The target is DarP, the dual-action ribosomal maturation protein of Psychromonas, and the sequence used here may cover only one domain of it.

Target sequence: MNKKVVEVVEDEISKSQIKRDAEALKLVGRELVALNKKQLAQIPASESLFHAISVAHKISGKHEALRRQIQYIGKVLRTEDIDVIQTALDKLNNKHQQLTHATQNLELLRDQLIELGDNKVEQLLVEYPQLDRQKLRQLVRQANKEKKLEKPAKAAKDLFTYLKPICL

Starting minibinder, 77 residues: DDEEEEEEFEAANRFFHFIFKMMRQGKISKEQAKEKFKKFKKNFEGNPFAYELFKVIFELIMAEFAEEEEEEEEEEE

Here is the predicted structure of the unmutated complex.
């Protein structure tokens, strides 16, 4: 009992990590393979894991080979610090979602400017006085005109690009 | 699906990790690595699937080796 209690405590520490269930590790492996090189650089893992993922990227169009490589990645994950890897994956997903939300909010602002015109422009200038009133009004009016004429939304795109470095 | 093919994938990946590590540490030359590649690849010539895998892995290690040599020279400076 006492010796098993010590082993149970060590198992509980291991349980703070993702279980070494082969299916769960394959899911983590699939998630890692879906990352691009920039995202992977943020994952604290062994060189052997990164090499295995790079192979998976090269064979991604070969479904049977990819499936087997992901199985191998799952085996490699058994010797990795899975809790640290999962934490890094969670941060990447949260950061991506935060950037997506911020981008969506900026798109909403752009659309409000185009729809509401000068009233919204003046509200925005109170919050961001470094914006150029004349340029902002010009872009908004042009974008509204393009929208009404069902033309390509060039001014709306330019407005978003103008707002992005200041309001994002 | 087969355990034997899984073992072949495992062996190929371990071989590449080993060769990359040895080259990075300067323990084998580029020519020695290529010779080990030829020898190891022969073990799988009867399997078109494993052969395709080895072609991909060869490309990856040669690319990493070329880039790593450039980085090592810059670090010495």
């Amino acid at each position: 009992m006492n010796k098993k209690v010590v082993e149970v405590v060590e198992d509980e520490i291991s349980k703070s990590q993702i279980k070494r269930d082969a299916e769960a590790l394959k899911l983590v492996g699939r998630e890692l393979v879906a990352l691009n090189k920039k995202q992977l650089a943020q994952i604290p893992a062994s060189e052997s894991l990164f090499h295995a993922i790079s192979v998976a990227h090269k064979i991604s169009g070969k479904h049977e080979a990819l499936r087997r490589q992901i199985q191998y990645i799952g085996k490699v994950l058994r010797t990795e610090d899975i809790d640290v890897i999962q934490t890094a994956l969670d941060k990447l997903n949260n950061k991506h979602q935060q950037l997506t939300h911020a981008t969506q909010n900026l798109e909403l602002l752009r659309d409000q400017l185009i729809e509401l015109g000068d009233n919204k422009v003046e509200q925005l200038l109170v919050e961001y006085p470094q914006l150029d009133r004349q340029k902002l009004r010009q872009l908004v009016r042009q974008a509204n005109k393009e929208k009404k004429l069902e033309k390509p939304a060039k001014a709306a795109k330019d407005l978003f690009t103008y707002l992005k470095p200041i309001c994002l | 699906d087969d355990e034997e093919e899984e073992e072949e994938f495992e062996a190929a990946n371990r071989f590449f990790h080993f060769i990359f590590k040895m080259m990075r540490q300067g323990k084998i030359s580029k020519e020695q690595a290529k010779e080990k590649f030829k020898k190891f690849k022969k073990n799988f010539e009867g399997n078109p699937f494993a052969y395709e895998l080895f072609k991909v892995i060869f490309e990856l290690i040669m690319a990493e080796f070329a880039e790593e040599e450039e980085e090592e020279e810059e670090e010495e400076e």

The site on DarP is almost entirely helical. One stretch runs from Glu47 through His51 and Val55 to Lys58 and Ile59. A loop bearing Lys62 leads into a second stretch, which includes Ala65, Arg67, Arg68, Gln69, Tyr72 and Lys75. All structures here are computed rather than measured, so every effect on binding is a prediction.

The starting binder has no reliably modelled position on this surface. Each variant carries mutations in the binder and is compared with its parent, the best design up to that point.

The first variant changes alanine 63 to glutamate in helix 3, and it ranks lower. A methyl group gives way to a longer, acidic side chain, but neither design is placed firmly enough for contacts to explain the loss.

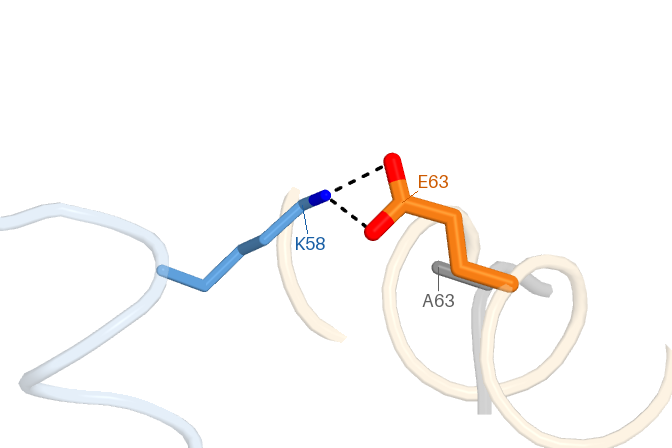
Alanine 63 to glutamate near DarP Lys58, with the parent laid onto the variant's pose, the old side chain in gray, the new in orange and target residues in blue. Throughout, dashed lines are the polar contacts of just the one model drawn; the discussion ignores those that don't recur across predictions.

Mutating aspartate 2 to glutamate in helix 1 and glutamate 52 to alanine in helix 3 is predicted to diminish binding. One mutation lengthens an acid and the other removes one. The pose remains uncertain, and their effects cannot be separated.

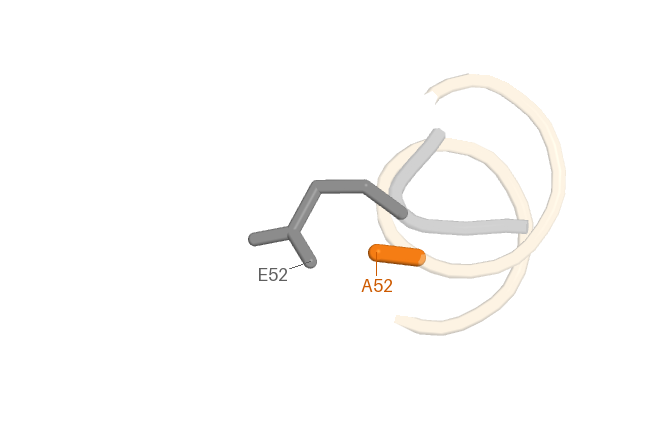
Glutamate 52 to alanine, with the parent laid onto the variant's pose and no DarP residue close enough to draw.

Aspartate 1 to serine, at the amino terminus, together with asparagine 13 to aspartate in helix 1, gives a predicted loss. The pair moves a negative charge into the helix, with no dependable interface against which to interpret it.

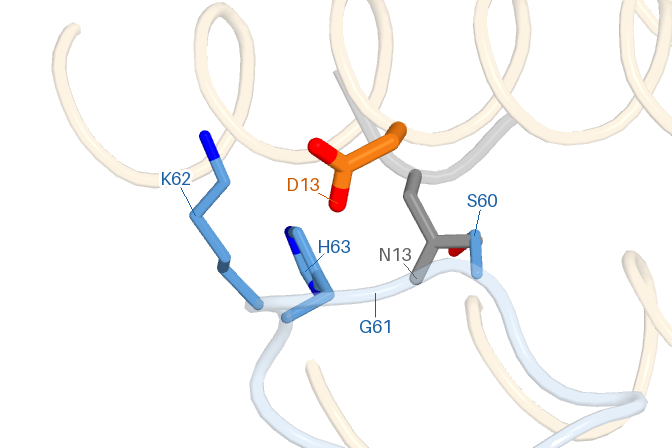
Asparagine 13 to aspartate near DarP Ser60, Gly61, Lys62 and His63, with the parent superimposed on the variant's pose.

With phenylalanine 9 to valine in helix 1 and isoleucine 57 to arginine in helix 3, the design is less likely to bind, by the model. Both mutations reduce hydrophobic character, which might matter to the fold or the interface, but the placement is too doubtful to tell.

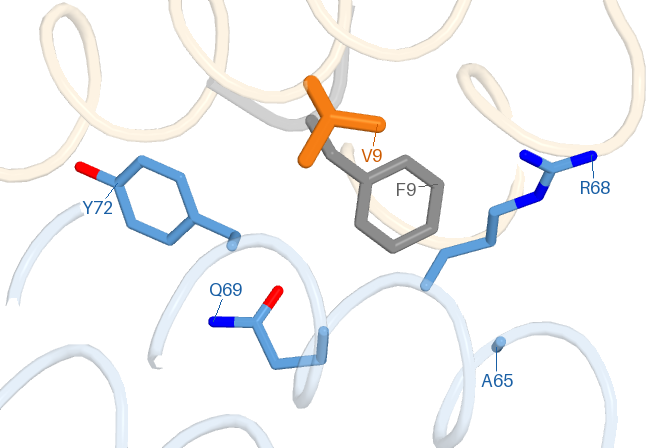
Phenylalanine 9 to valine beside DarP Ala65, Arg68, Gln69 and Tyr72.

Phenylalanine 9 to serine, alone, is predicted to be harmful. There are still no trustworthy contacts, although this single mutation suggests that an aromatic ring serves this helix 1 position better than a small polar group.

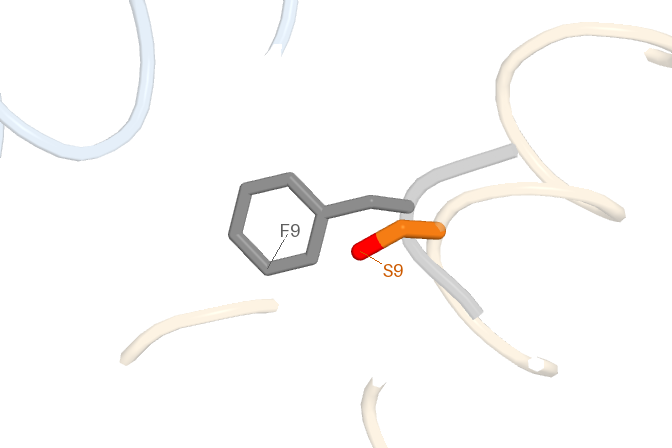
Phenylalanine 9 to serine, with the parent superimposed on the variant's pose and no DarP residue within drawing distance.

Changing glutamate 6 to asparagine in helix 1 leaves the ranking about level. Exchanging this acid for a neutral amide does not settle the binder on the target, and the starting design remains the parent.

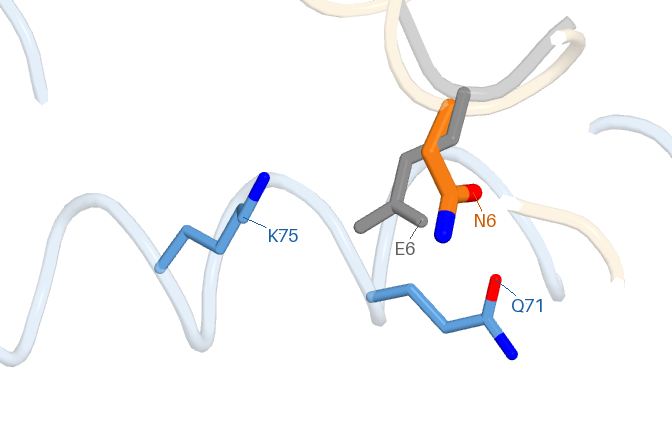
Glutamate 6 to asparagine near DarP Gln71 and Lys75.

Glutamate 5 to phenylalanine, in helix 1, is predicted to boost binding greatly. The binder now adopts a well-defined pose, with helices 1 and 3 against DarP. The new ring only grazes the target's Arg68, so its own contacts do not explain so large a gain. Replacing one charge in a long acidic run with a hydrophobic group may instead favor the arrangement as a whole. This variant becomes the parent.

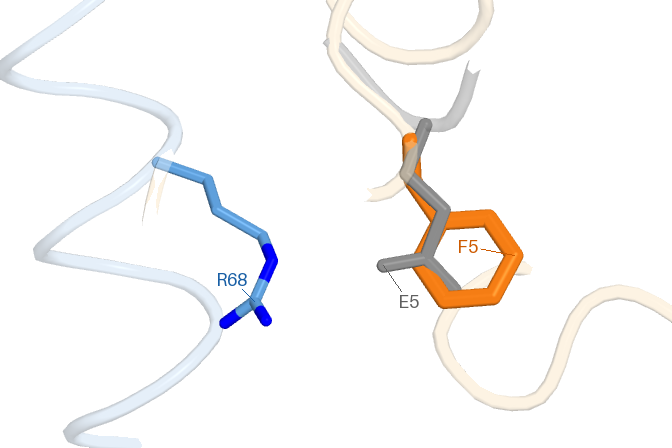
Glutamate 5 to phenylalanine beside DarP Arg68.

Combining glutamate 3 to lysine in helix 1 with leucine 60 to methionine in helix 3 brings a large predicted loss. In the parent, Glu3 just reaches DarP Gln71, whereas Leu60 rests against the target's Ser54, Val55 and Lys58. The variant has no clear pose. Flexible methionine may fit that patch less well than branched leucine, but the charge reversal could also be responsible.

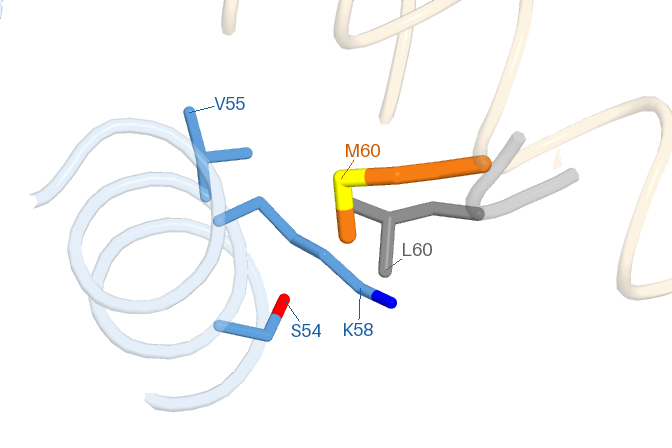
Leucine 60 to methionine beside DarP Ser54, Val55 and Lys58.

The variant carrying phenylalanine 16 to tyrosine in helix 1 and valine 56 to alanine in helix 3 ranks far higher. Tyrosine keeps the ring's packing against DarP His51 and Val55 while adding a hydroxyl group. Where Val56 met the target's Val55, Lys58 and Ile59, the smaller alanine meets only Lys58. Elsewhere, binder Glu59 gains a salt bridge to that lysine, and binder Glu6 loses one to DarP Lys75. Less bulk may let helix 3 seat more comfortably, and tyrosine may suit the partly polar surroundings of a histidine, but neither mutation can be credited separately. Both pass into the new parent.

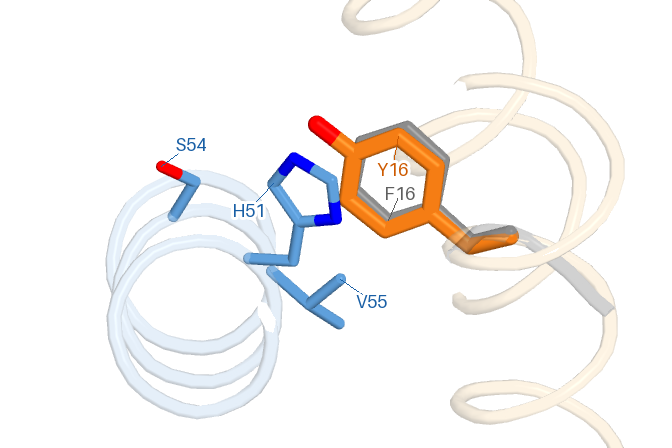
Phenylalanine 16 to tyrosine beside DarP His51, Ser54 and Val55.

Asparagine 13 to aspartate, this time alone, is predicted to be very harmful. From the middle of helix 1, the parent's Asn13 forms a hydrogen bond with DarP Gln69 and lies against Tyr72; after the mutation, the binder can no longer be placed reliably. Aspartate has nearly the same shape, but its side chain is charged and lacks a hydrogen bond donor. The likely inference is that a carboxylate, costly to strip of water, is poorly tolerated at this part of the interface.

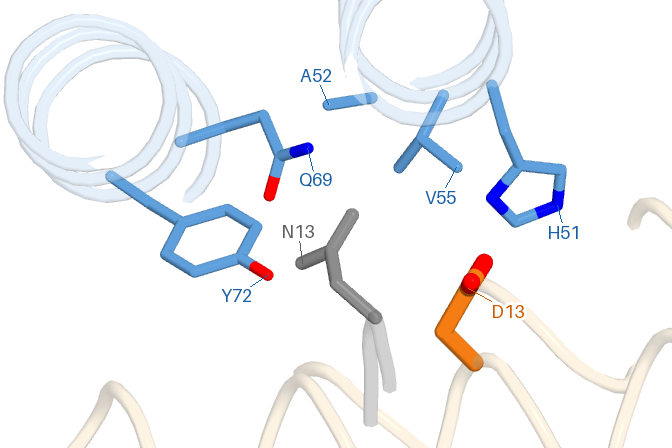
Asparagine 13 to aspartate among DarP His51, Ala52, Val55, Gln69 and Tyr72.

Within helix 3, leucine 53 to valine and isoleucine 57 to glutamine make the design much less likely to bind, by the model. Both original residues only brush DarP Val55, and Leu53 also skims Gln69. Now Val53 packs against the target's Val55, while Gln57 contacts His51 and hydrogen bonds to it. Salt bridges form to DarP Lys62 and Lys75, but binder Asp1, Asp2 and Phe9 lose their respective contacts with the target's Arg68, Arg67 and Ala65. The original hydrophobic pair may help hold the binder's helices in register, a role that new contacts would not replace.

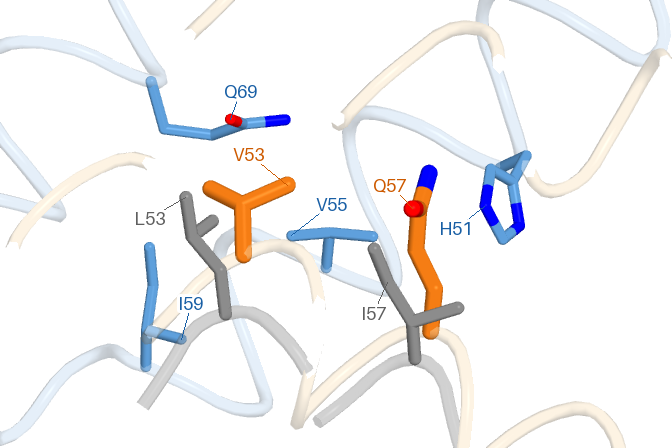
Leucine 53 to valine and isoleucine 57 to glutamine, with DarP His51, Val55, Ile59 and Gln69.

Asparagine 13 to methionine with isoleucine 57 to phenylalanine ranks lower than the parent. Methionine spreads across DarP His51, Ala52, Val55 and Tyr72 but gives up the hydrogen bond to Gln69, while Phe57 makes fuller contact with Val55 than isoleucine does. Binder Glu6 regains its bridge to DarP Lys75, yet Phe9, Tyr16 and His17 lose packing with the target's Ala65, Val55 and Ser48, respectively. The larger side chains may displace helix 1.

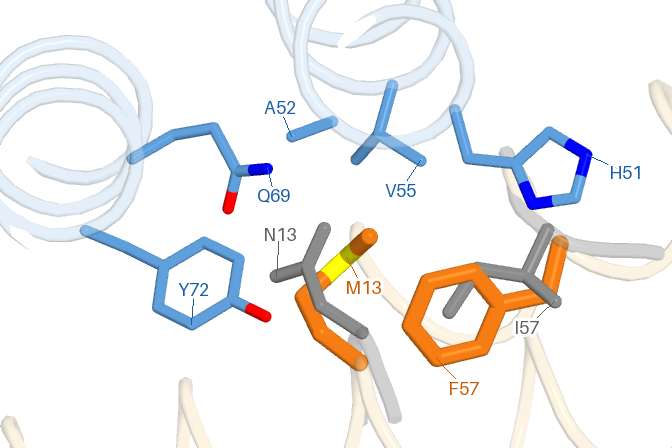
Asparagine 13 to methionine and isoleucine 57 to phenylalanine, with DarP His51, Ala52, Val55, Gln69 and Tyr72.

Pairing asparagine 13 to valine with leucine 53 to phenylalanine is predicted to diminish binding sharply, and the pose becomes uncertain. Valine cannot reproduce the amide's hydrogen bond to DarP Gln69, and a ring at binder position 53 may crowd the target's Val55 and Gln69, which leucine only skims. Either could account for the loss.

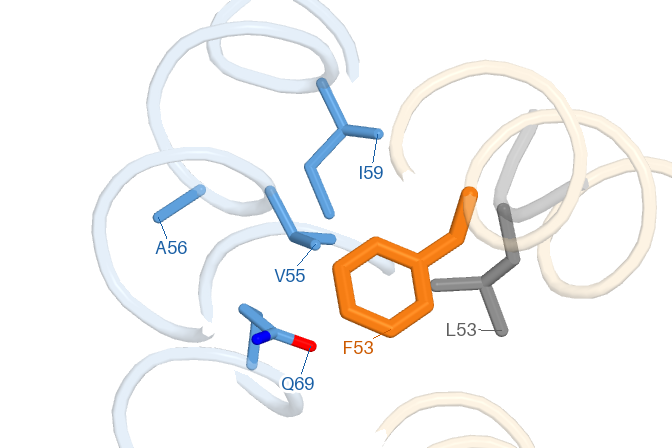
Leucine 53 to phenylalanine near DarP Val55, Ala56, Ile59 and Gln69, with the variant laid onto the parent's pose.

Phenylalanine 5 to glutamate and asparagine 13 to aspartate, both in helix 1, together rank far lower. The parent's light contact with DarP Arg68 and its hydrogen bond to Gln69 give way to an ill-defined complex. Since Asp13 alone has a similar effect, this variant says little about reverting position 5.

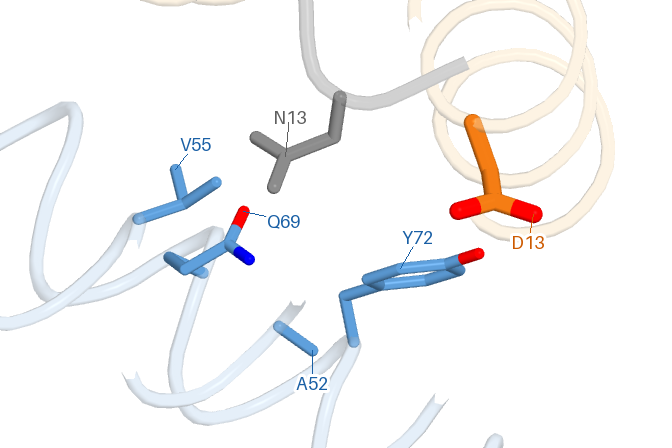
Asparagine 13 to aspartate beside DarP Ala52, Val55, Gln69 and Tyr72.

For glutamate 10 to tryptophan in helix 1, the result is a large predicted loss. Glutamate lies against DarP Tyr72 and forms a salt bridge with Lys75; tryptophan touches both but cannot pair with the charge. Binder Glu6 takes up a bridge to that lysine, and Leu53 and Ile57 close on DarP Val55, while Asp1 and His17 lose their contacts with the target's Arg68 and Ser48. The bulky indole appears to shift the interface in a way that the substitute bridge does not offset.

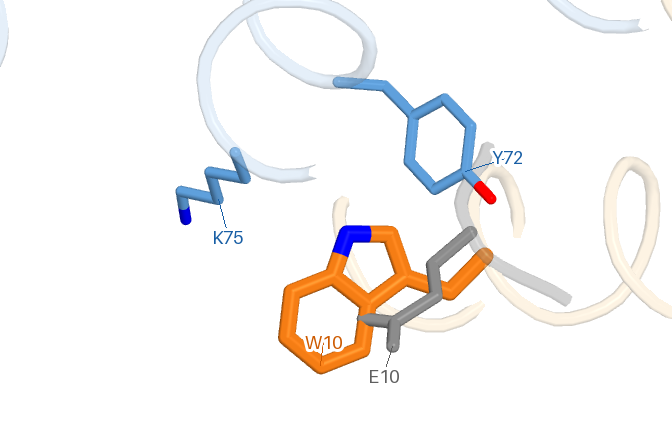
Glutamate 10 to tryptophan beside DarP Tyr72 and Lys75.

A variant with phenylalanine 9 to tyrosine and asparagine 13 to aspartate is far less likely to bind, by the model. The parent's Phe9 nestles against DarP Ala65, Arg68 and Gln69, one helical turn from binder Asn13, whereas the variant has no dependable placement. The aspartate suffices to explain this, leaving the effect of the added hydroxyl unknown.

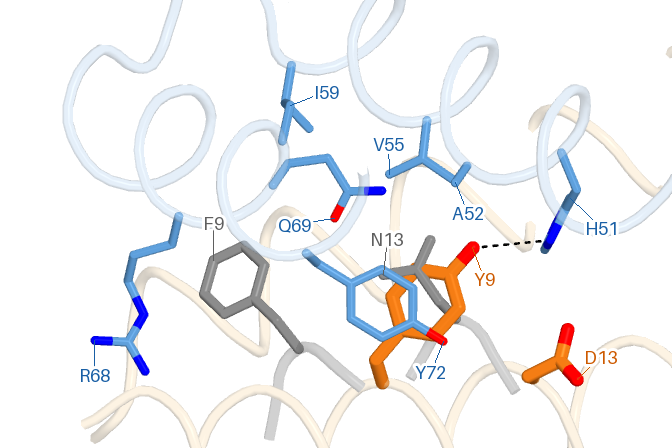
Phenylalanine 9 to tyrosine and asparagine 13 to aspartate, with DarP residues including His51, Val55, Arg68, Gln69 and Tyr72.

Aspartate 2 to glutamate, at the start of helix 1, is predicted to be harmless but of no clear benefit. The longer acid trades a salt bridge with DarP Arg67 for one with Lys26, and binder Glu4 gains a bridge to the target's Arg68. These charge pairings seem roughly interchangeable, and the parent is retained.

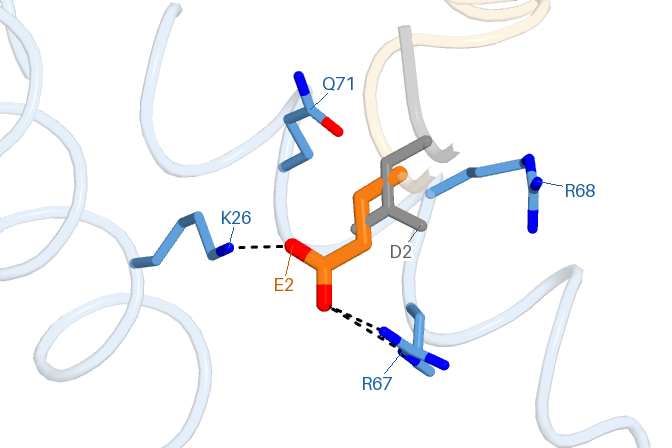
Aspartate 2 to glutamate near DarP Lys26, Arg67, Arg68 and Gln71.

The best design overall therefore carries glutamate 5 to phenylalanine, phenylalanine 16 to tyrosine and valine 56 to alanine. It ranks far above the start and has a confidently predicted interface.

Final sequence: DDEEFEEEFEAANRFYHFIFKMMRQGKISKEQAKEKFKKFKKNFEGNPFAYELFKAIFELIMAEFAEEEEEEEEEEE

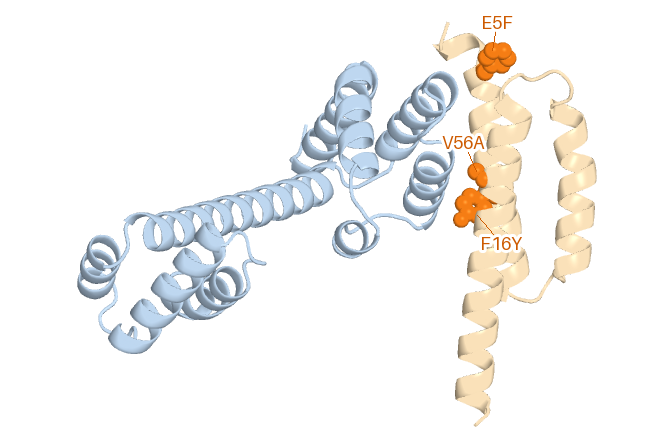
The final complex, with DarP in pale blue, the binder in pale orange and side chains that differ from the start as orange spheres.

The predictions favor a binder that lays two helices across this site, with aromatic and aliphatic packing flanked by complementary charges. On helix 1, the clearest preferences are a neutral amide at position 13 for DarP Gln69 and Tyr72, glutamate at position 10 for Lys75, and phenylalanine over glutamate at position 5, despite its scant contact. Binder Phe9 covers the target's Ala65, Arg68 and Gln69, while the rings of Tyr16, His17 and Phe20 gather around DarP His51. At the ends of this helix, an acid at position 2 meets a basic target residue, and Arg24 pairs with DarP Glu47.

On helix 3, the favored design sets a small Ala56, an acidic Glu59 and a hydrophobic Leu60 around DarP Lys58, with Phe49 and Glu52 against the target's stretch from Lys62 to Arg68. These roles rest on modelled contacts or paired mutations and are less certain. The predictions argue most directly against aspartate at binder position 13, tryptophan at 10 and serine at 9, and more tentatively against replacing Leu53, Ile57 or Leu60. They also caution against adding local contacts at the expense of those already made along helix 1.